# Shaping a minibinder against Endonuclease V

The starting design is a 66-residue minibinder that lays its fourth helix against Endonuclease V, with further contacts from its first two helices and the loop between them.

Target sequence: MTRINVVAPTELSRQHLVAEYRELPRIFNLVRKAIERGERPDLLAIPEYTLGRGHVRFFYPRLLYLADRQAALVAEMQARGYAPFYTEHPTITHADIPREWWSDWLPDEHAYAINRARIAERS

Starting binder: SDIEAIAEALNNEEEKPLIKIMKDEYPEDFKAIIADAKKNGFTDELKEKINATLDRIYIEKFVGNQ

Folding the sequences together gives this model.
């Protein structure tokens, strides 16, 4: 299942880092499918970061956050000596997605707390 | 193709090269996945199995034992 962390990529285990790097780009394809269904970006549909239902949909209108997150994951993989397949910034590879979906987002202390707790539970 | 079917099921066209590595270098894993998909479809359980397999393959091929 697709899971987007908010903690710095340096905090992630090898397995968590690779899994997030591989899984994050799926959200861009899911947004394309949502657009095909006639959906519009809505920051209020899922107003807060959650680990349960709505986790993925929270990010649909926050694609700038995801693009910067992916770049940070790639940078950390490269710093560790891993070989990421795809290193282009997602704003380049997913430029077909309309600009109104590309909002940024600043995680709050609650988002960090629940994400760190989930990561600790799975380590 | 079977590669395309897996990529579509995972909503991740960017992973076709990794799926091809699975087909070419891990054929027993690939065959088991395709057989399951033909019998049961791409269930959530199968998608999780595919992800776990691709994670393992990625680590073995590109990350190594660190």
């Amino acid at each position: 299942m697709t899971r987007i962390n908010v903690v710095a990529p340096t905090e992630l285990s090898r397995q968590h880092l690779v899994a997030e790097y591989r899984e994050l780009p799926r959200i861009f394809n899911l947004v394309r499918k949502a657009i095909e269904r006639g959906e519009r970006p809505d920051l209020l549909a899922i107003p807060e970061y959650t680990l349960g239902r709505g986790h993925v949909r929270f990010f649909y209108p926050r694609l700038l956050y995801l693009a910067d997150r992916q770049a940070a994951l790639v940078a950390e993989m490269q710093a560790r000596g891993y070989a990421p397949f795809y290193t282009e910034h997602p704003t380049i590879t997913h430029a077909d997605i309309p600009r109104e979906w590309w909002s940024d987002w600043l995680p709050d202390e609650h988002a960090y707390a629940i994400n760190r707790a989930r990561i600790a539970e799975r380590s | 193709s079977d590669i395309e079917a897996i990529a579509e099921a995972l909503n991740n066209e960017e992973e076709k090269p990794l799926i091809k590595i699975m087909k070419d270098e891990y054929p027993e894993d690939f065959k088991a996945i395709i057989a399951d998909a033909k019998k049961n479809g791409f269930t959530d359980e199968l998608k999780e199995k595919i992800n776990a397999t691709l994670d393992r393959i990625y680590i073995e091929k590109f990350v190594g034992n660190q």

The binder's Glu15, Asn51 and Asp55 gather around the target's positively charged Arg22 and Arg26. Its Tyr58, Phe62 and Val63 cover a largely nonpolar target patch that includes Val18, Met77, Tyr82 and Phe85.

All structures and binding effects here are computed, not measured. Each mutant is made from, and compared with, the best design so far, called the parent sequence.

## 1. E14D + E15Q

The binder's Glu14 touches target Tyr86 and hydrogen-bonds to His94, while its Glu15 forms salt bridges with Arg22 and Arg26. Is E14D + E15Q predicted to be the better binder?

No, it is predicted to be worse. Asp14 keeps target Tyr86 but loses His94, and Gln15 retains only a hydrogen bond to Arg22. Shorter reach and lost charge may both contribute.

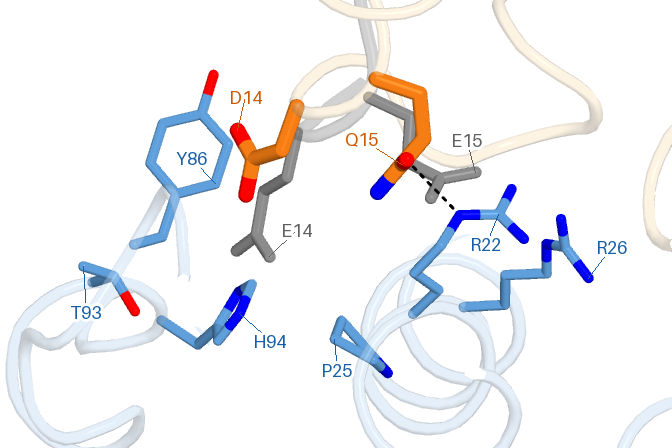
E14D + E15Q near target Arg22, Arg26, Tyr86 and His94, with old side chains gray, new ones orange and target residues blue. In every panel, a dashed line is a polar contact in that particular model; the text counts only contacts that most of the models share.

## 2. N12Q + V63Y

Binder Asn12, in the loop, hydrogen-bonds to target Arg22's backbone and touches Arg26; binder Val63 rests against Arg14 and Tyr82. After N12Q + V63Y, how well does the design bind?

Probably less well than before. The mutant cannot be placed reliably, so any crowding by the larger side chains is conjecture.

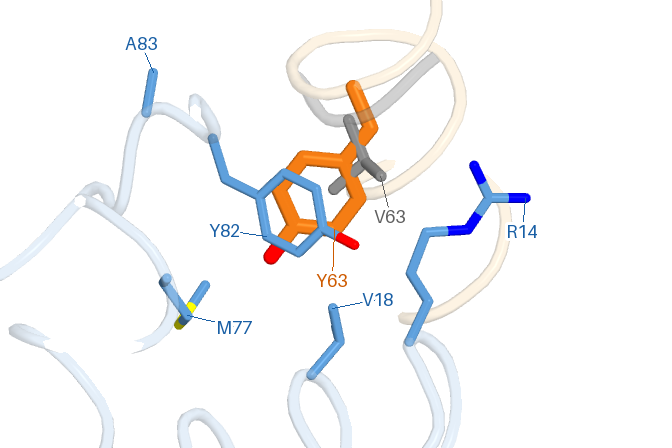
V63Y beside target Arg14, Val18, Met77 and Tyr82.

## 3. E15Q

Binder Glu15 pairs with target Arg22 and Arg26. Does E15Q alone weaken the interaction?

Yes, it is predicted to, and the mutant's placement is uncertain. Glutamine is similar in size but neutral, which suggests that negative charge near these arginines matters.

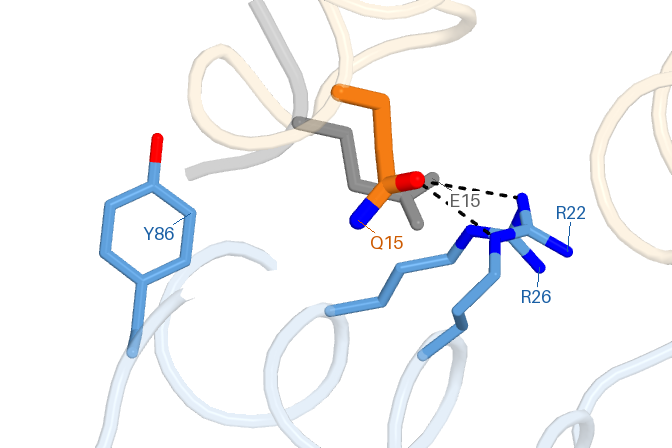
E15Q with target Arg22, Arg26 and Tyr86.

## 4. E15S + N51D

Binder Asn51, on the fourth helix, hydrogen-bonds to the same target arginines that Glu15 pairs with. Is it true that E15S + N51D would impair recognition?

No, recognition is predicted to improve, and this becomes the parent sequence. Asp51 forms salt bridges with target Arg22 and Arg26, despite the target's nearby Glu23, while Ser15 hydrogen-bonds to Arg22. The charge may be better placed at position 51, though neither replacement is tested alone.

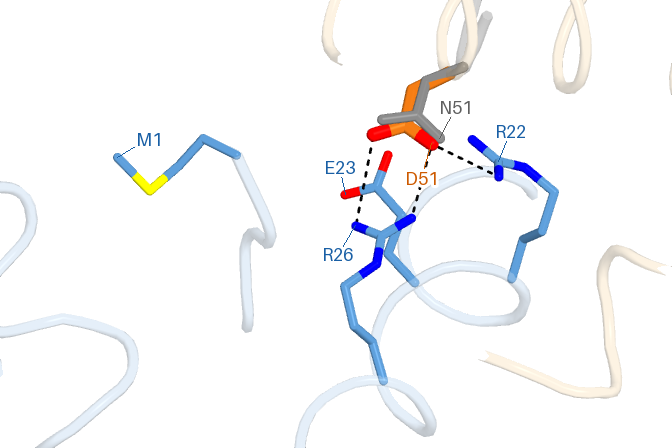
N51D among target Met1, Arg22, Glu23 and Arg26.

## 5. L54F

Binder Leu54 lies against target Arg22. Does L54F undermine what the parent sequence does well?

Yes, predicted binding falls. Phe54 still touches Arg22, but binder Asp51 no longer nestles against that arginine. The bulkier ring may disturb their fit.

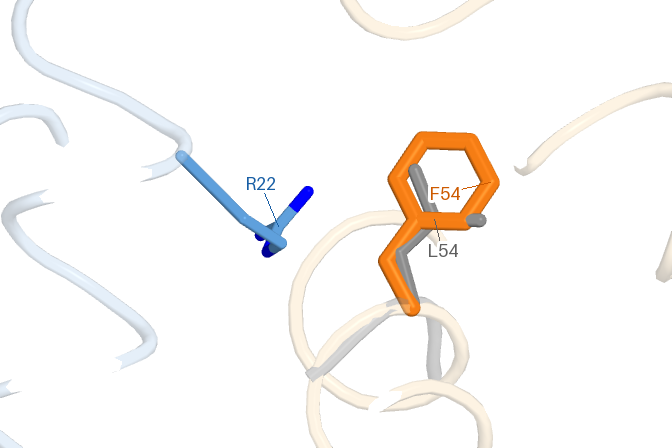
L54F next to target Arg22.

## 6. I59H

Binder Ile59 contacts target Arg14, Gln15 and Val18. Would you agree that I59H makes a better binder than the parent sequence?

The prediction disagrees: it binds far worse. His59 loses target Gln15, and binder Asp51 loses its hold on Arg22. A polar ring may fit this spot poorly and shift the helix.

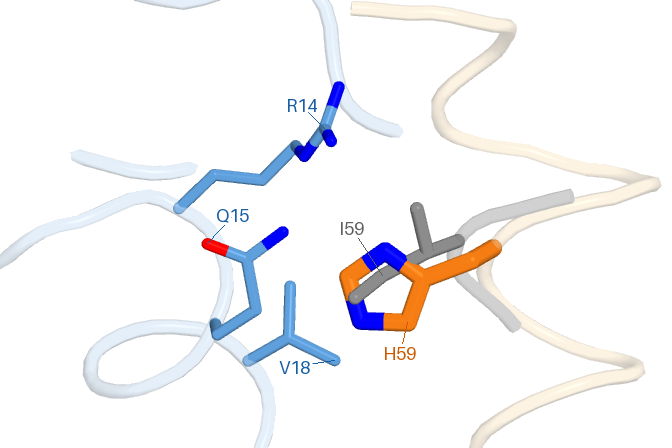
I59H with target Arg14, Gln15 and Val18.

## 7. D51S

Binder Asp51 bridges to target Arg22 and Arg26. Is D51S predicted to bind better?

No, it is predicted to be far worse, with no dependable bound arrangement. With binder position 15 already neutral, serine probably leaves these arginines short of an acidic partner.

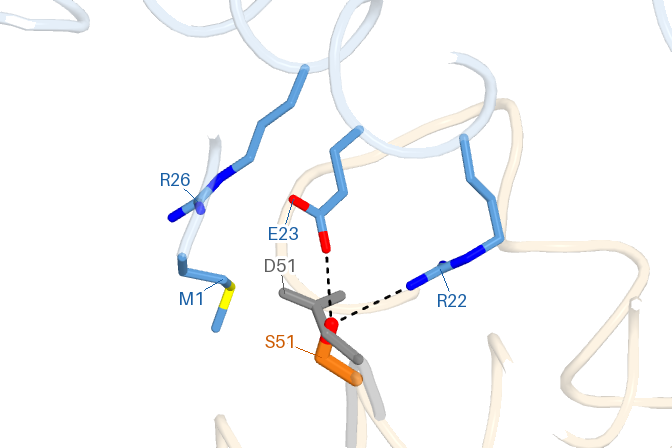
D51S near target Arg22, Glu23 and Arg26.

## 8. V63F

Binder Val63 touches target Arg14 and Tyr82. How well does the design bind after V63F?

Probably less well. Phe63 reaches target Val18, Met77 and Tyr82, while binder Tyr58 loses Met77 and moves its hydrogen bond from Ala83's backbone to Phe85's. The binder's rings may compete for the same space.

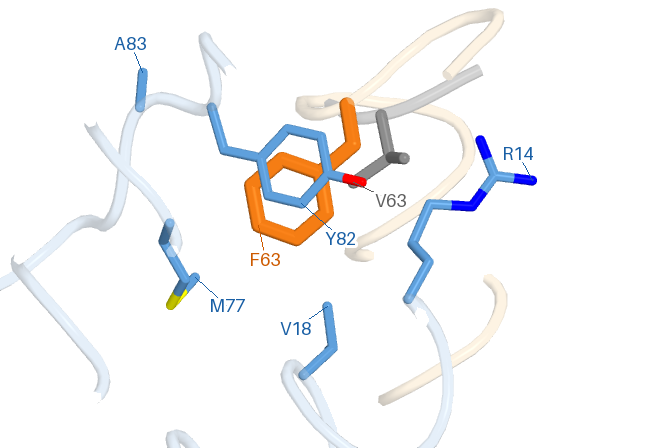
V63F beside target Val18, Met77, Tyr82 and Ala83.

## 9. Y58W + F62I

Binder Tyr58 sits against target Val18, Met77 and Phe85 and hydrogen-bonds to Ala83's backbone; binder Phe62 touches Phe85. Does Y58W + F62I weaken the interaction?

No, the modelled interaction tightens, and both replacements carry forward. Trp58 gives up the hydrogen bond but keeps the other contacts and adds target Tyr21 and Pro84, while Ile62 meets Tyr82. The broader ring plausibly covers the patch better beside a smaller neighbor, but their contributions cannot be separated.

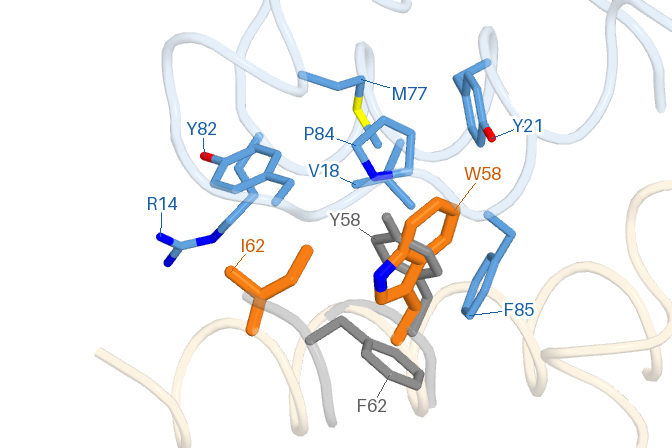
Y58W + F62I among target Val18, Tyr21, Met77, Tyr82, Pro84 and Phe85.

## 10. E48R + L54N

Binder Glu48 grazes target Met1, and binder Leu54 leans on Arg22. E48R + L54N would impair recognition: true or false?

True, and severely so in the prediction, which leaves the binder's position unresolved. Added positive charge near an arginine-rich surface could be responsible, as could losing leucine's nonpolar contact.

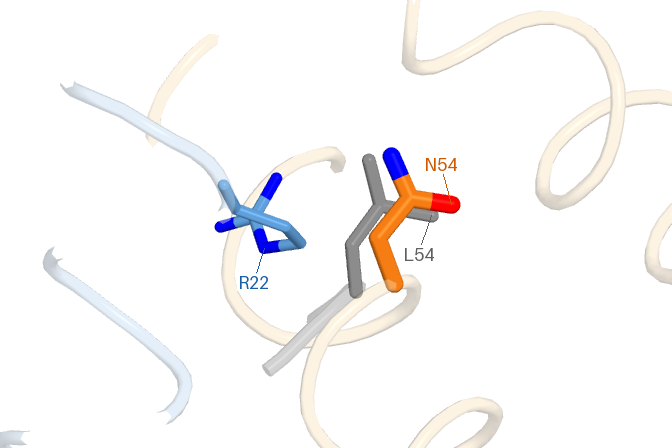
L54N next to target Arg22.

## 11. E8D + S15A

Binder Glu8 forms a salt bridge with target Lys33, and binder Ser15 hydrogen-bonds to Arg22. Does E8D + S15A undermine the parent sequence's grip?

Yes, predicted binding drops sharply, and the new contacts are uncertain. Aspartate shortens the acid's reach and alanine removes a hydroxyl; either might matter.

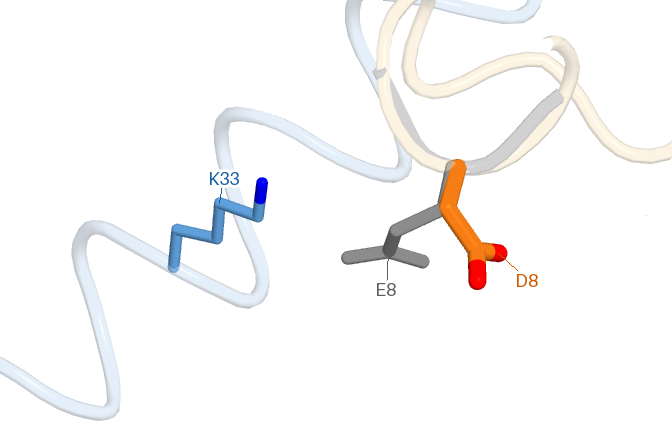
E8D near target Lys33, with the mutant laid onto the parent sequence's pose.

## 12. D55E

Binder Asp55 touches target Ala19 and pairs with Arg22, close to Glu23. Is it fair to call D55E the better binder?

No, it is expected to bind far worse, and no trustworthy pose emerges. Since the charge is unchanged, length is the likely problem: glutamate may overshoot Arg22 or approach the like-charged Glu23.

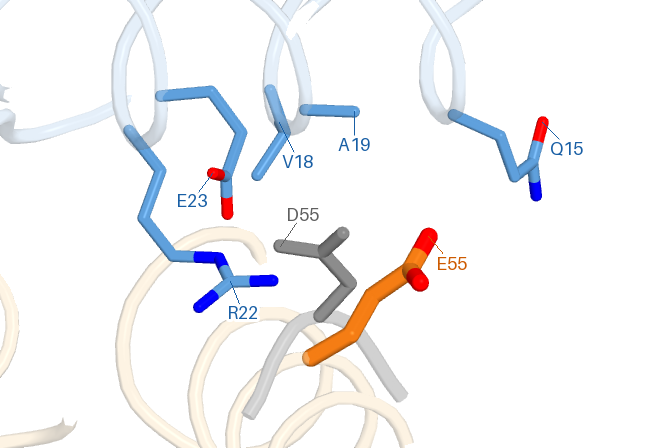
D55E with target Ala19, Arg22 and Glu23.

## 13. D51Q + W58V

Binder Asp51 pairs with target Arg22 and Arg26, while binder Trp58 spans the nonpolar patch. Is D51Q + W58V predicted to be the better binder?

No, it is predicted to be far worse and cannot be placed with confidence. Removing both a charge and a broad ring probably weakens the two regions together.

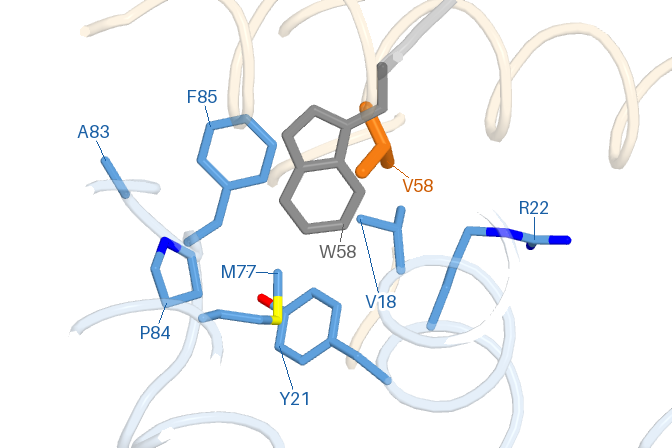
W58V among target Val18, Tyr21, Met77, Pro84 and Phe85.

## 14. L10T + I59L

Binder Leu10 hydrogen-bonds through its backbone to target Arg26, and binder Ile59 touches Arg14 and Val18. After L10T + I59L, how well does the design bind?

Probably less well than before. Thr10 keeps the backbone bond, and Leu59 keeps its partners while adding target Gln15. These contacts do not explain the decline.

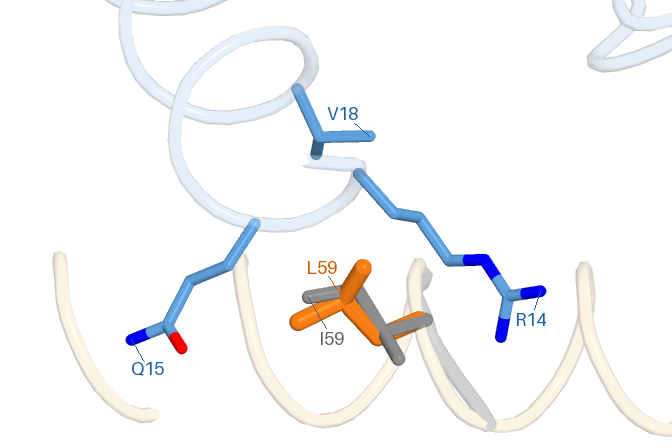
I59L beside target Arg14, Gln15 and Val18.

## 15. D55W + I59N

Binder Asp55 meets target Ala19 and Arg22, and binder Ile59 meets Arg14 and Val18. Does D55W + I59N weaken the interaction?

Yes, the computed interaction is much weaker, with no reliable geometry. Tryptophan trades a salt bridge for bulk and asparagine makes a nonpolar position polar, so both are plausible causes.

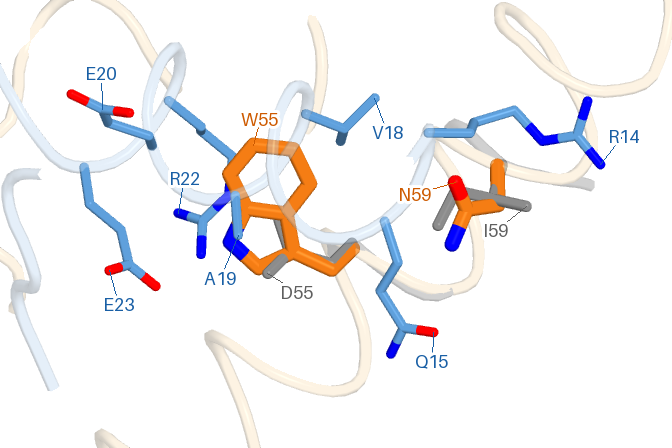
D55W + I59N laid onto the parent sequence's pose, near target Arg14, Val18, Ala19 and Arg22.

## 16. A7E

Binder Ala7, in the first helix, makes no lasting contact with the target. Is it true that A7E would impair recognition?

No, predicted recognition improves, and the replacement is kept. Glu7 has no consistent partner either. Elsewhere, binder Asn12, Glu13 and Glu14 gain contacts with target Arg26, Tyr86 and Tyr21, respectively, while links to target Lys33 disappear and binder Ile21 leaves Phe85. Long-range attraction or a small repositioning may help, but the cause is unclear.

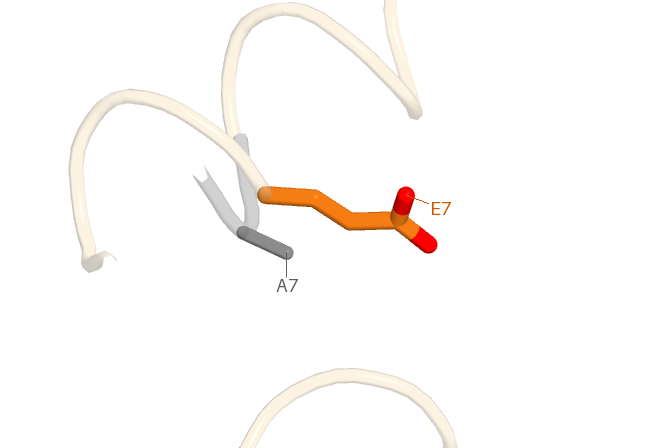
A7E, with no target residue close enough to draw.

## What this target wants

The best design overall carries A7E + E15S + N51D + Y58W + F62I. It is predicted to bind far better than the starting design, with a confidently modelled interface.

Final binder: SDIEAIEEALNNEESKPLIKIMKDEYPEDFKAIIADAKKNGFTDELKEKIDATLDRIWIEKIVGNQ

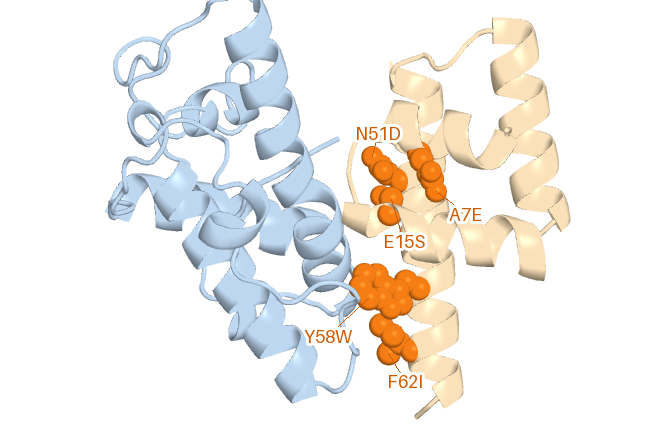
The final complex, with the target pale blue, the binder pale orange and side chains that differ from the start as orange spheres.

The predictions favor short acidic side chains facing the target's arginines: binder Asp51 for Arg22 and Arg26, and Asp55 for Arg22. Binder Ser15 and Leu54 support this region with a hydrogen bond and nonpolar contact. Away from direct contact, glutamate is preferred to alanine at binder position 7.

Over the target's nonpolar patch, the favored combination is a broad aromatic at binder position 58 with aliphatic neighbors Ile59, Ile62 and Val63.

The predictions argue against neutralizing binder Asp51, lengthening Asp55, or introducing the rings tried at positions 54, 59 and 63. Even modest changes in length or shape can be costly around these two regions.